Designing a minibinder for a MarR family regulator

How should a small protein cover a surface that mixes charged, polar and greasy groups? The target, a bacterial MarR family transcriptional regulator, poses this problem with a site that spans an exposed loop, neighboring strands, and helices bearing both acidic and aromatic side chains.

Target sequence: MKRKTDHPPEIEPIQDKSRVEPPTATQAAAKEPVLAVMRELVRTYQAFYTYDEEHIRQLGLTVPQFDVICTLGNTPGMMMGQIAEKTLVTKGTLTGIVDRLEKKGLVRREVPPDNRRCFIVVLTVDGERVFEEVFPAHIAYMKERLSSLSHEEMQYIQRSLIRLREFF

Starting binder, 82 residues: MPETYQERVARQARKAVEELIEEGLLPETETPDGVVEAKEKTDEDGNTYYVYTYYPKNGSPPASVDHMPPGGRYASPPPRLR

Modelled complex:
């Protein structure tokens, strides 16, 4: 049972249009230029993710599956912790993603010769074939959306993002 | 039988060397032969790459080649010669 307040019938005061109250702490914070930057960063990622996921789904993969496959591409394989560091996938969800990729025959686990206490995840031959097909196709898909950006504009955007990243 | 770790490392090293030869960056080196080792490194920007150490088939001293995972959306440093 939640309510804002009930508003019993009452005589409402006449508001003077010239009265200006100082902003509250939350109103002042909402106007800070840093918040506009943070909002635009999130909105950019959301727009990117929507466009990104659409193509990856058409390739028959989820975004996490695609990320794992591409991270493993052209490598001898790596541990789960390394995959988590190189993707946006948390360690907690990564096991399930690898299990599904293994059931698809695209990855497998193996014990490396130098460390029998752990395993690495590697692409199978089929996984490498999928990587060689899907990665260039996806880059072409992204290139098409951004085709109106000049090389100079892309460099400017990249440098701005690098500059922002340096503060975190 | 699935590929062994040593066979996969050798295949990745060979692929990296062949790409450099095709680009004209490694004109005299043949396919790797002998012991092959892979070691992950991190560059100044935080991007990971792999250095493959191999023995050329002509008995030359051991050589190294950098091979970056081009598919990692979060890392993309250029290839290197050693």
């Amino acid at each position: 049972m939640k309510r804002k307040t009930d508003h019993p019938p009452e005589i409402e005061p006449i508001q003077d249009k010239s009265r200006v109250e100082p902003p509250t702490a939350t109103q002042a914070a909402a106007k800070e230029p840093v918040l506009a930057v943070m909002r635009e960063l999130v909105r950019t990622y959301q727009a990117f993710y929507t466009y990104d996921e659409e193509h990856i789904r058409q390739l028959g993969l989820t975004v996490p599956q695609f990320d794992v496959i591409c991270t493993l591409g052209n490598t001898p394989g790596m541990m789960m912790g390394q995959i988590a560091e190189k993707t946006l996938v948390t360690k907690g969800t990564l096991t399930g993603i690898v299990d599904r990729l293994e059931k698809k025959g695209l990855v497998r686990r193996e014990v490396p010769p130098d460390n029998r206490r752990c395993f690495i995840v590697v692409l199978t031959v089929d996984g490498e074939r999928v990587f060689e097909e899907v990665f260039p196709a996806h880059i072409a898909y992204m290139k098409e959306r951004l085709s109106s950006l000049s090389h100079e504009e892309m460099q400017y955007i990249q440098r701005s993002l690098i500059r922002l990243r340096e503060f975190f | 039988m699935p590929e062994t770790y040593q066979e996969r490392v050798a295949r990745q090293a060979r692929k990296a060397v062949e790409e450099l030869i095709e680009e004209g960056l490694l004109p005299e080196t043949e396919t790797p032969d002998g012991v092959v080792e892979a070691k992950e490194k991190t560059d100044e920007d935080g991007n990971t790459y792999y250095v493959y150490t191999y023995y050329p088939k002509n008995g030359s001293p051991p050589a190294s080649v950098d091979h970056m995972p081009p598919g990692g959306r979060y890392a993309s440093p250029p290839p290197r010669l050693r």

Nothing here is measured: all structures and effects on binding are computed predictions.

Initially, the binder's first helix and its strands gather around the target's Asn74, Thr75 and Pro76, while a late binder loop reaches the target's helices. Each mutant is made from the parent sequence, meaning the best design so far, and compared with it. Residues belong to the binder unless marked as the target's.

What does Tyr74→Phe do in the late loop?

Result: Predicted affinity is about unchanged, and the parent sequence keeps tyrosine. Tyr74 lies against target Lys86, Thr87 and Leu88, whereas phenylalanine meets target Phe48 and Ile139. The hydroxyl seems dispensable here, perhaps because the ring can find other nonpolar partners.

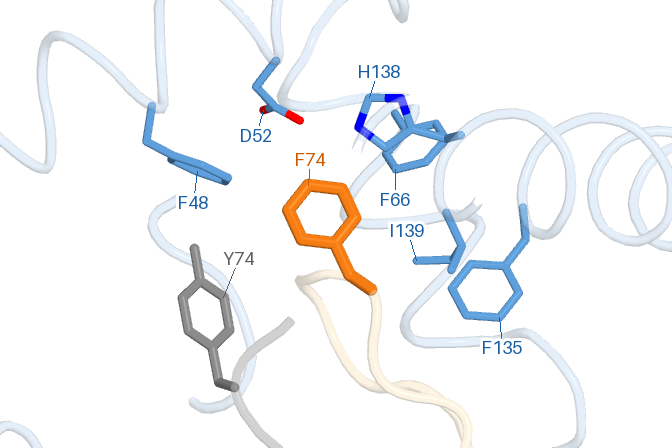
Tyr74→Phe, with the old side chain in gray overlaid on the new pose, the new one in orange, and target residues including Phe48 and Ile139 in blue. The close-ups each come from a single predicted structure, whose polar contacts are dashed; the text goes by what most predictions agree on, which may be fewer bonds.

How does Glu3→Gln + Tyr5→Ile, near the amino terminus, fare?

Result: Predicted binding is weaker. In the parent sequence, the Glu3 backbone hydrogen-bonds to target Arg108, and Tyr5 rests on target Pro113 and Ile120. The mutant cannot be placed reliably on the target. Glutamine retains the same backbone, so the lost ring is a plausible cause, but neither edit is tested alone.

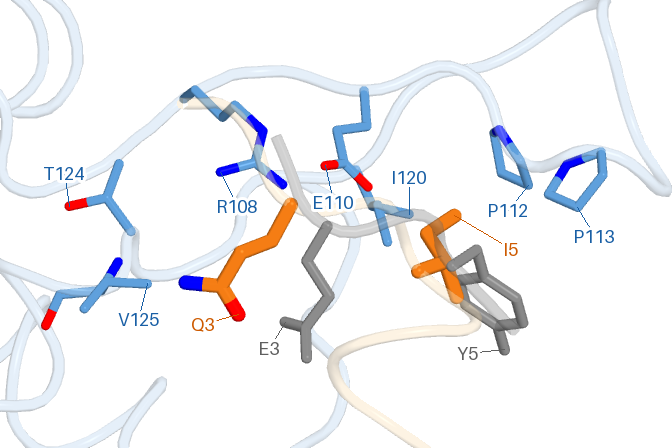
Glu3→Gln + Tyr5→Ile beside target Arg108, Pro113 and Ile120.

What follows from Tyr50→Ala + Pro69→Gln, in the second strand and the late loop?

Result: The pair is expected to reduce affinity. Tyr50 covers target Thr75 and Pro76, and Pro69 also meets that threonine. Alanine removes a broad ring and glutamine frees a constrained backbone. Either could loosen the fit, though the mutant's binding geometry is too uncertain to tell.

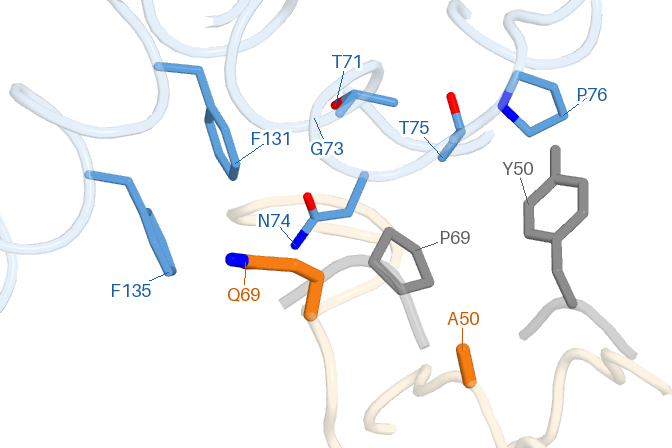
Tyr50→Ala + Pro69→Gln near target Asn74, Thr75 and Pro76.

What is the effect of Glu3→His + Lys15→Pro?

Result: Predicted affinity falls, and no dependable complex emerges. Glu3 uses its backbone to bind target Arg108, while Lys15 hydrogen-bonds to target Asn74 and forms a salt bridge with target Glu132. Proline can do neither of lysine's jobs and tends to disrupt helices, a likely liability, although histidine may contribute.

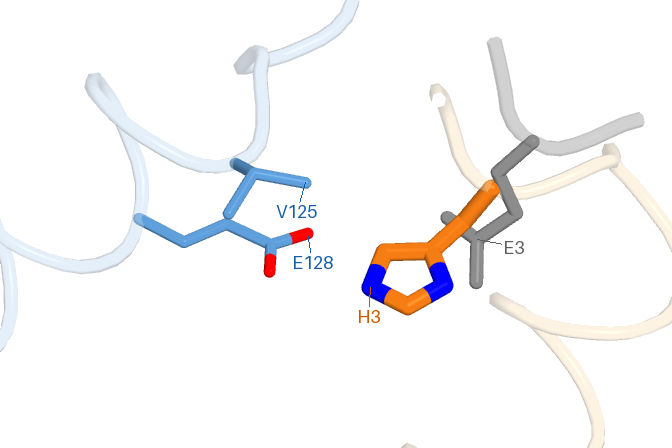
Glu3→His with target Val125 and Glu128.

How does the first strand respond to Ala38→Leu?

Result: This mutant scores below the parent sequence. Ala38 only grazes target Pro76, and with leucine the binder's placement becomes uncertain. The larger side chain may crowd the target's loop or the binder's own fold, so a light contact need not mean spare room.

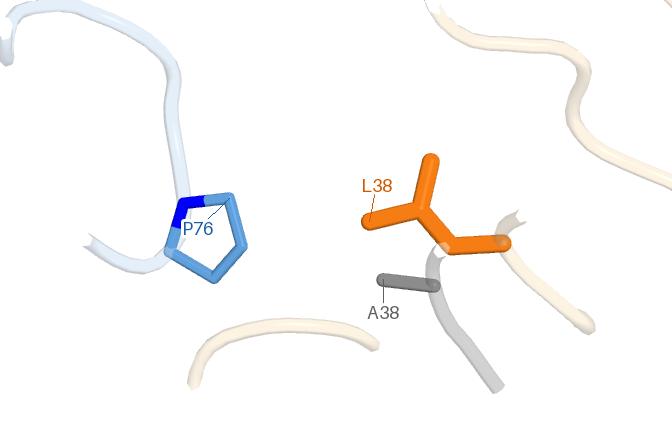
Ala38→Leu next to target Pro76.

What happens with the loop edits Glu30→Phe + Glu44→Asp?

Result: Predicted affinity rises, and both edits enter the parent sequence. Neither position has a lasting contact with the target, before or after. Elsewhere, Gln12 gains a hydrogen bond to the backbone of target Thr75. An indirect effect on the binder's shape is possible, but contacts at the edited sites do not explain the gain.

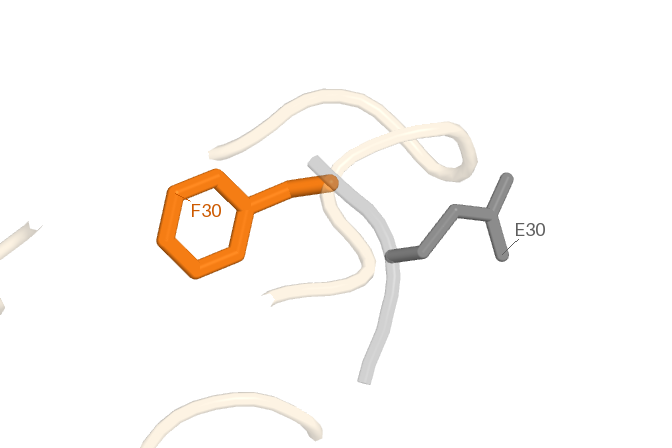
Glu30→Phe, with the old binder overlaid on the new pose and no target residue near enough to draw.

Where does Val9→Ala + Arg73→Val, in the first helix and the late loop, lead?

Result: Predicted binding is much weaker. Val9 brushes target Pro76, while Arg73 forms salt bridges with target Asp52 and Asp67 and leans on target Phe66. The mutant has no trustworthy placement. Alanine may leave a gap, or valine, branched close to the backbone, may suit the loop poorly; the pair cannot separate these possibilities.

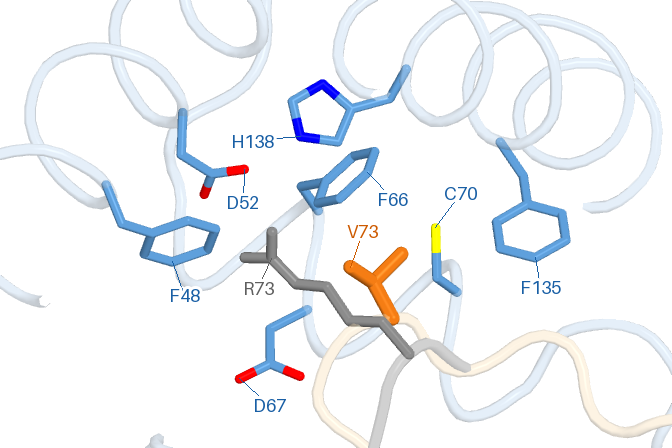
Arg73→Val among target Asp52, Phe66 and Asp67.

How does Arg11→Ile + Pro78→Ala, in the first helix and the tail, compare?

Result: It is predicted to diminish binding. Arg11 pairs with target Glu128 and Pro78 skims target Arg165, but neither replacement holds a contact. Gln12 trades its hydrogen bond to target Thr75 for packing against target Pro76, and Lys15 loses its salt bridge to target Glu132. These polar losses along the helix may account for the decline.

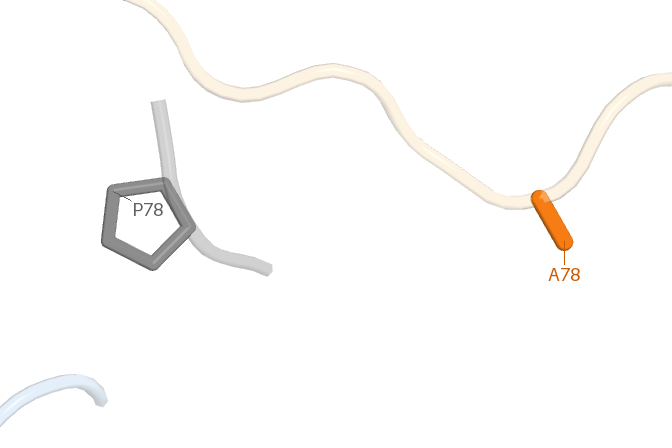
Pro78→Ala, with the old binder superimposed on the new pose and no target residue within drawing range.

What comes of Glu19→Phe + Ala38→Pro, in the first helix and first strand?

Result: Predicted affinity falls. Glu19 lightly touches target Asn74, whereas phenylalanine finds no steady partner. Pro38 keeps alanine's marginal contact with target Pro76. Elsewhere, Glu3 and Gln12 lose their hydrogen bonds to target Arg108 and Thr75, respectively, and Arg8 stops packing against target Pro76. Proline may distort the strand, though its share is unresolved.

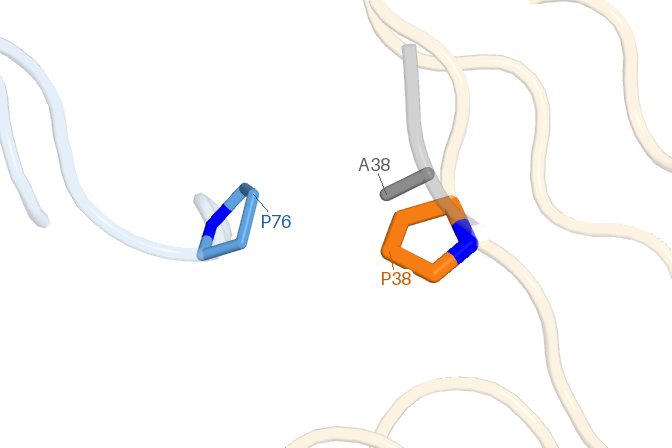
Ala38→Pro beside target Pro76.

What does Gln12→Leu + Met68→Phe do in the first helix and the late loop?

Result: The pair is expected to enhance affinity, and both edits are carried forward. Gln12 lies against target Asn74 and Thr75, hydrogen-bonding to the latter's backbone and to target Glu128. Leucine gives up those bonds but extends the packing to target Pro76. Position 68 has no stable target contact with either side chain.

Pro70 also gains contact with target Phe131, while Arg11 and Glu40 lose salt bridges and Lys15 loses a hydrogen bond. A better nonpolar fit may outweigh these polar interactions, which compete with water, but neither edit can claim the credit alone.

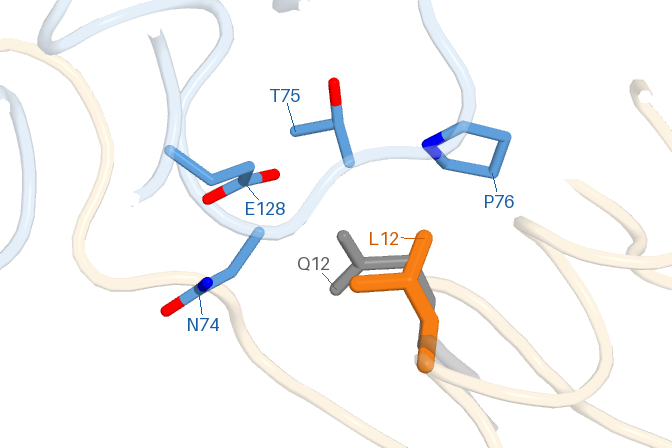
Gln12→Leu with target Asn74, Thr75, Pro76 and Glu128.

How does Arg11→Lys + Thr48→Asp, in the first helix and second strand, turn out?

Result: Predicted binding is weaker. Lys11 turns a faint contact with target Glu128 into a salt bridge. Asp48 replaces threonine's hydrogen bond and packing at target Lys86 with another, and Glu40 pairs with that lysine too. However, Glu3 approaches the like charge of target Glu128, Arg8 and Tyr74 lose some packing, and Gly72 loses its backbone hydrogen bond to target Cys70. The new charge pairs apparently fail to cover these costs.

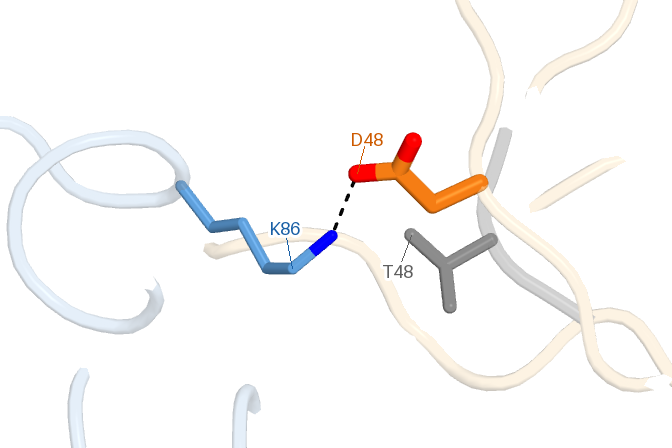
Thr48→Asp beside target Lys86.

What about His67→Pro + Pro69→Lys, where the third strand runs into the late loop?

Result: Predicted affinity falls sharply, leaving no reliable picture of the complex. His67 only skirts target Asn74, while Pro69 sits against target Asn74 and Thr75. Adding proline to a strand while removing it from the adjoining loop could reshape this whole segment.

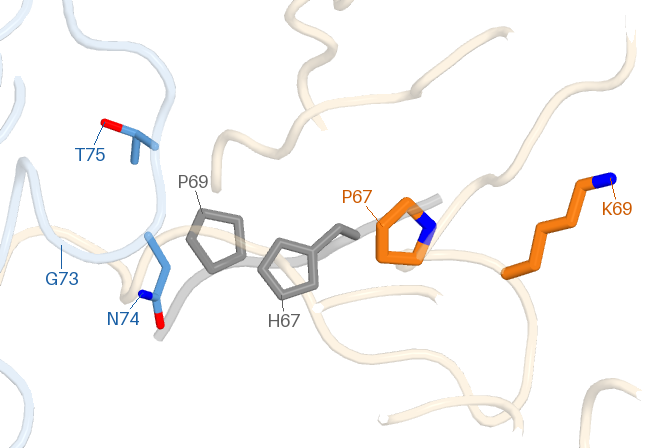
His67→Pro + Pro69→Lys, overlaid on the earlier design's pose, with target Gly73, Asn74 and Thr75.

What does Pro69→Tyr do by itself?

Result: It is expected to reduce affinity. Tyrosine meets target Asn74 and Thr75 just as proline does, and Arg11, Lys15 and Glu40 regain polar contacts, so the contacts do not explain the decline. Proline's backbone constraint may matter, which would also fit the mutants carrying glutamine or lysine here.

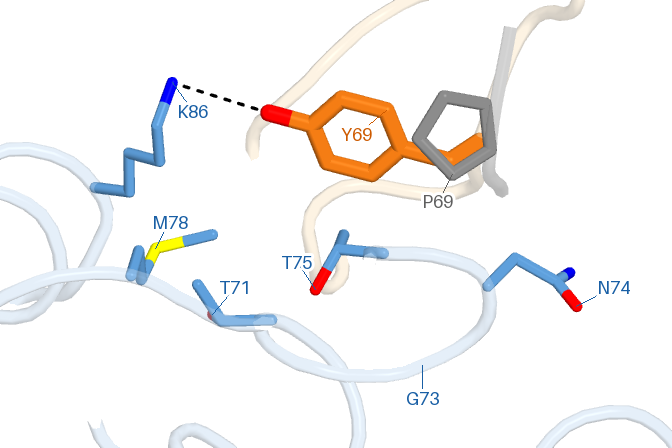
Pro69→Tyr near target Asn74, Thr75 and Met78.

How does Leu12→Ile + His67→Arg affect the design?

Result: The mutant scores far below the parent sequence. Isoleucine keeps leucine's contacts with target Asn74 and Thr75 but misses target Pro76. Arg67 packs against and hydrogen-bonds to target Asn74, which histidine hardly reaches. Lys15 also bonds to that asparagine, and Glu40 exchanges its hydrogen bond to target Gln82 for a salt bridge with target Lys86. Side-chain shape at position 12 may matter, although arginine could also be responsible.

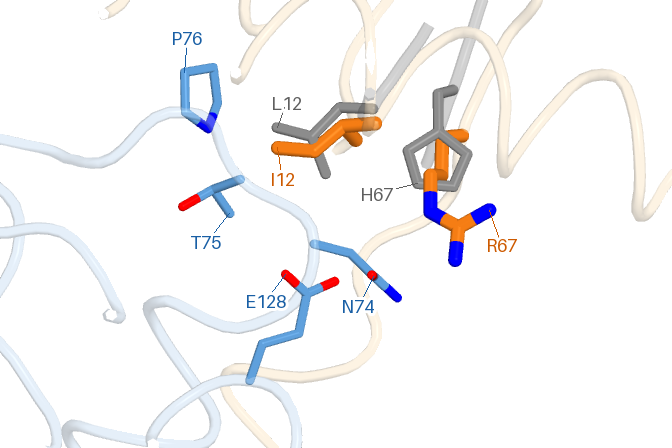
Leu12→Ile + His67→Arg around target Asn74, Thr75 and Pro76.

What is the outcome of Tyr74→Lys?

Result: Predicted binding is much weaker. In the current parent sequence, Tyr74 contacts target Asp67 and Leu88. Lysine keeps only the leucine contact, the binder shifts, and Pro70 comes away from target Asn74. Since phenylalanine is tolerated in the earlier mutant, a broad aromatic ring seems to provide support that a flexible, charged chain cannot.

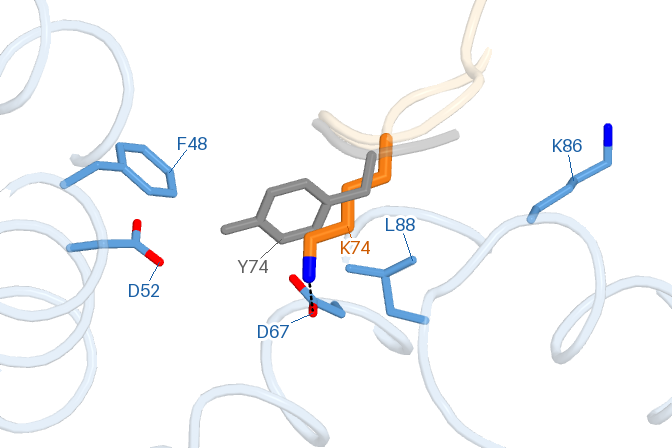
Tyr74→Lys among target Phe48, Asp52, Asp67 and Leu88.

What happens when Phe30→Glu restores the starting residue?

Result: The reversal is predicted to diminish binding, even though Arg11 regains its salt bridge to target Glu128 and Lys15 its hydrogen bond to target Asn74. Neither residue at position 30 steadily touches the target. Because Asp44 stays, this mutant isolates a benefit of Phe30, possibly acting through the binder's own fold.

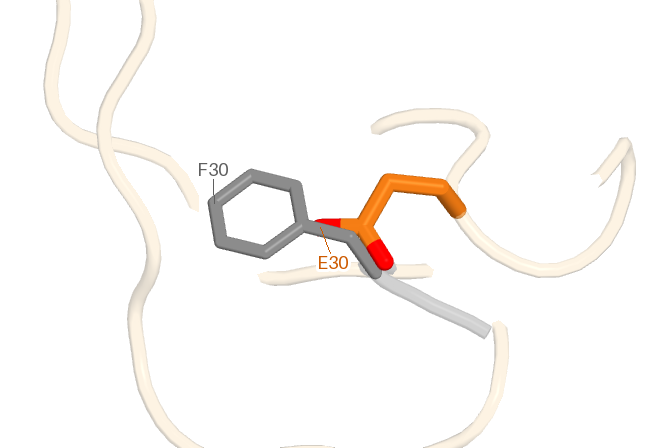
Phe30→Glu, with no target residue close enough to show.

How does the late loop respond to Arg73→Pro?

Result: Predicted affinity rises, and proline joins the parent sequence. Arginine's salt bridges to target Asp52 and Asp67 disappear; proline keeps the contact with target Phe66 and adds target Cys70. Gly72 loses its backbone bond to that cysteine, but Tyr74 gains packing against target Asp52, Val63 and Phe66. Proline may shape the loop so that the neighboring ring settles in. Lost charge alone is therefore an unlikely explanation for the earlier Val73 mutant.

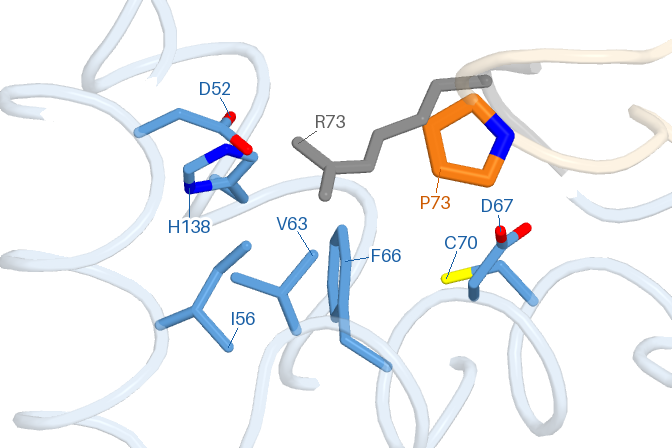
Arg73→Pro with target Asp52, Val63, Phe66, Asp67 and Cys70.

What does Val9→Leu do in the first helix?

Result: It is expected to reduce affinity greatly. Leucine presses against target Pro76, which valine merely brushes. Tyr5 also reaches that proline, and Arg11 pairs with target Glu128. Yet Glu3, Lys15 and Pro70 lose packing against target Val125, Asn74 and Phe131, respectively. Extra bulk may act as a wedge, tightening one spot while loosening others.

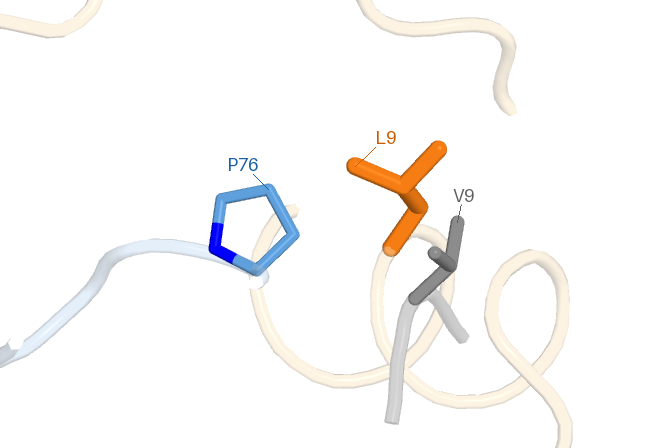
Val9→Leu next to target Pro76.

The best design overall carries Gln12→Leu + Glu30→Phe + Glu44→Asp + Met68→Phe + Arg73→Pro. Its predicted binding is far stronger than that of the starting binder, and its interface is modelled with confidence.

Final sequence: MPETYQERVARLARKAVEELIEEGLLPETFTPDGVVEAKEKTDDDGNTYYVYTYYPKNGSPPASVDHFPPGGPYASPPPRLR

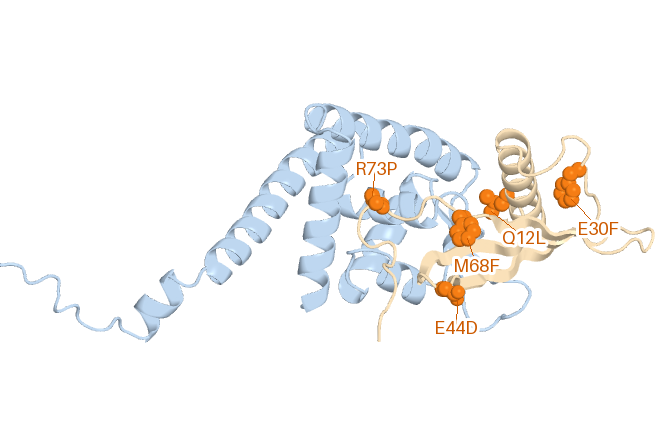
The whole final complex, with the target in pale blue, the binder in pale orange, and side chains that differ from the start as orange spheres.

The predictions favor a binder that closely surrounds target Asn74, Thr75 and Pro76, here with leucine at position 12, tyrosine at 50 and proline at 69. Pro70 extends this surface to target Phe131 and Phe135. Against the target's helices, they favor proline at 73, on target Phe66 and Cys70, followed by an aromatic ring at 74. Away from the interface, phenylalanine is preferred to glutamate at 30.

Other contacts frame this core, though none is probed by a single edit. Tyr5 rests on target Pro113, Arg8 pairs with target Glu110 and bonds to the backbone of target Pro76, and Lys15 pairs with target Glu132. The Glu3 backbone, Glu40 and Thr48 hydrogen-bond to target Arg108, Gln82 and Lys86, respectively.

The predictions disfavor leucine in place of the smaller residues at 9 and 38, replacement of Pro69, and lysine at 74. Paired edits also caution against proline within the helix or strands. Added salt bridges and hydrogen bonds are an unreliable guide at this site, where the favored designs give up several while gaining well-fitted packing.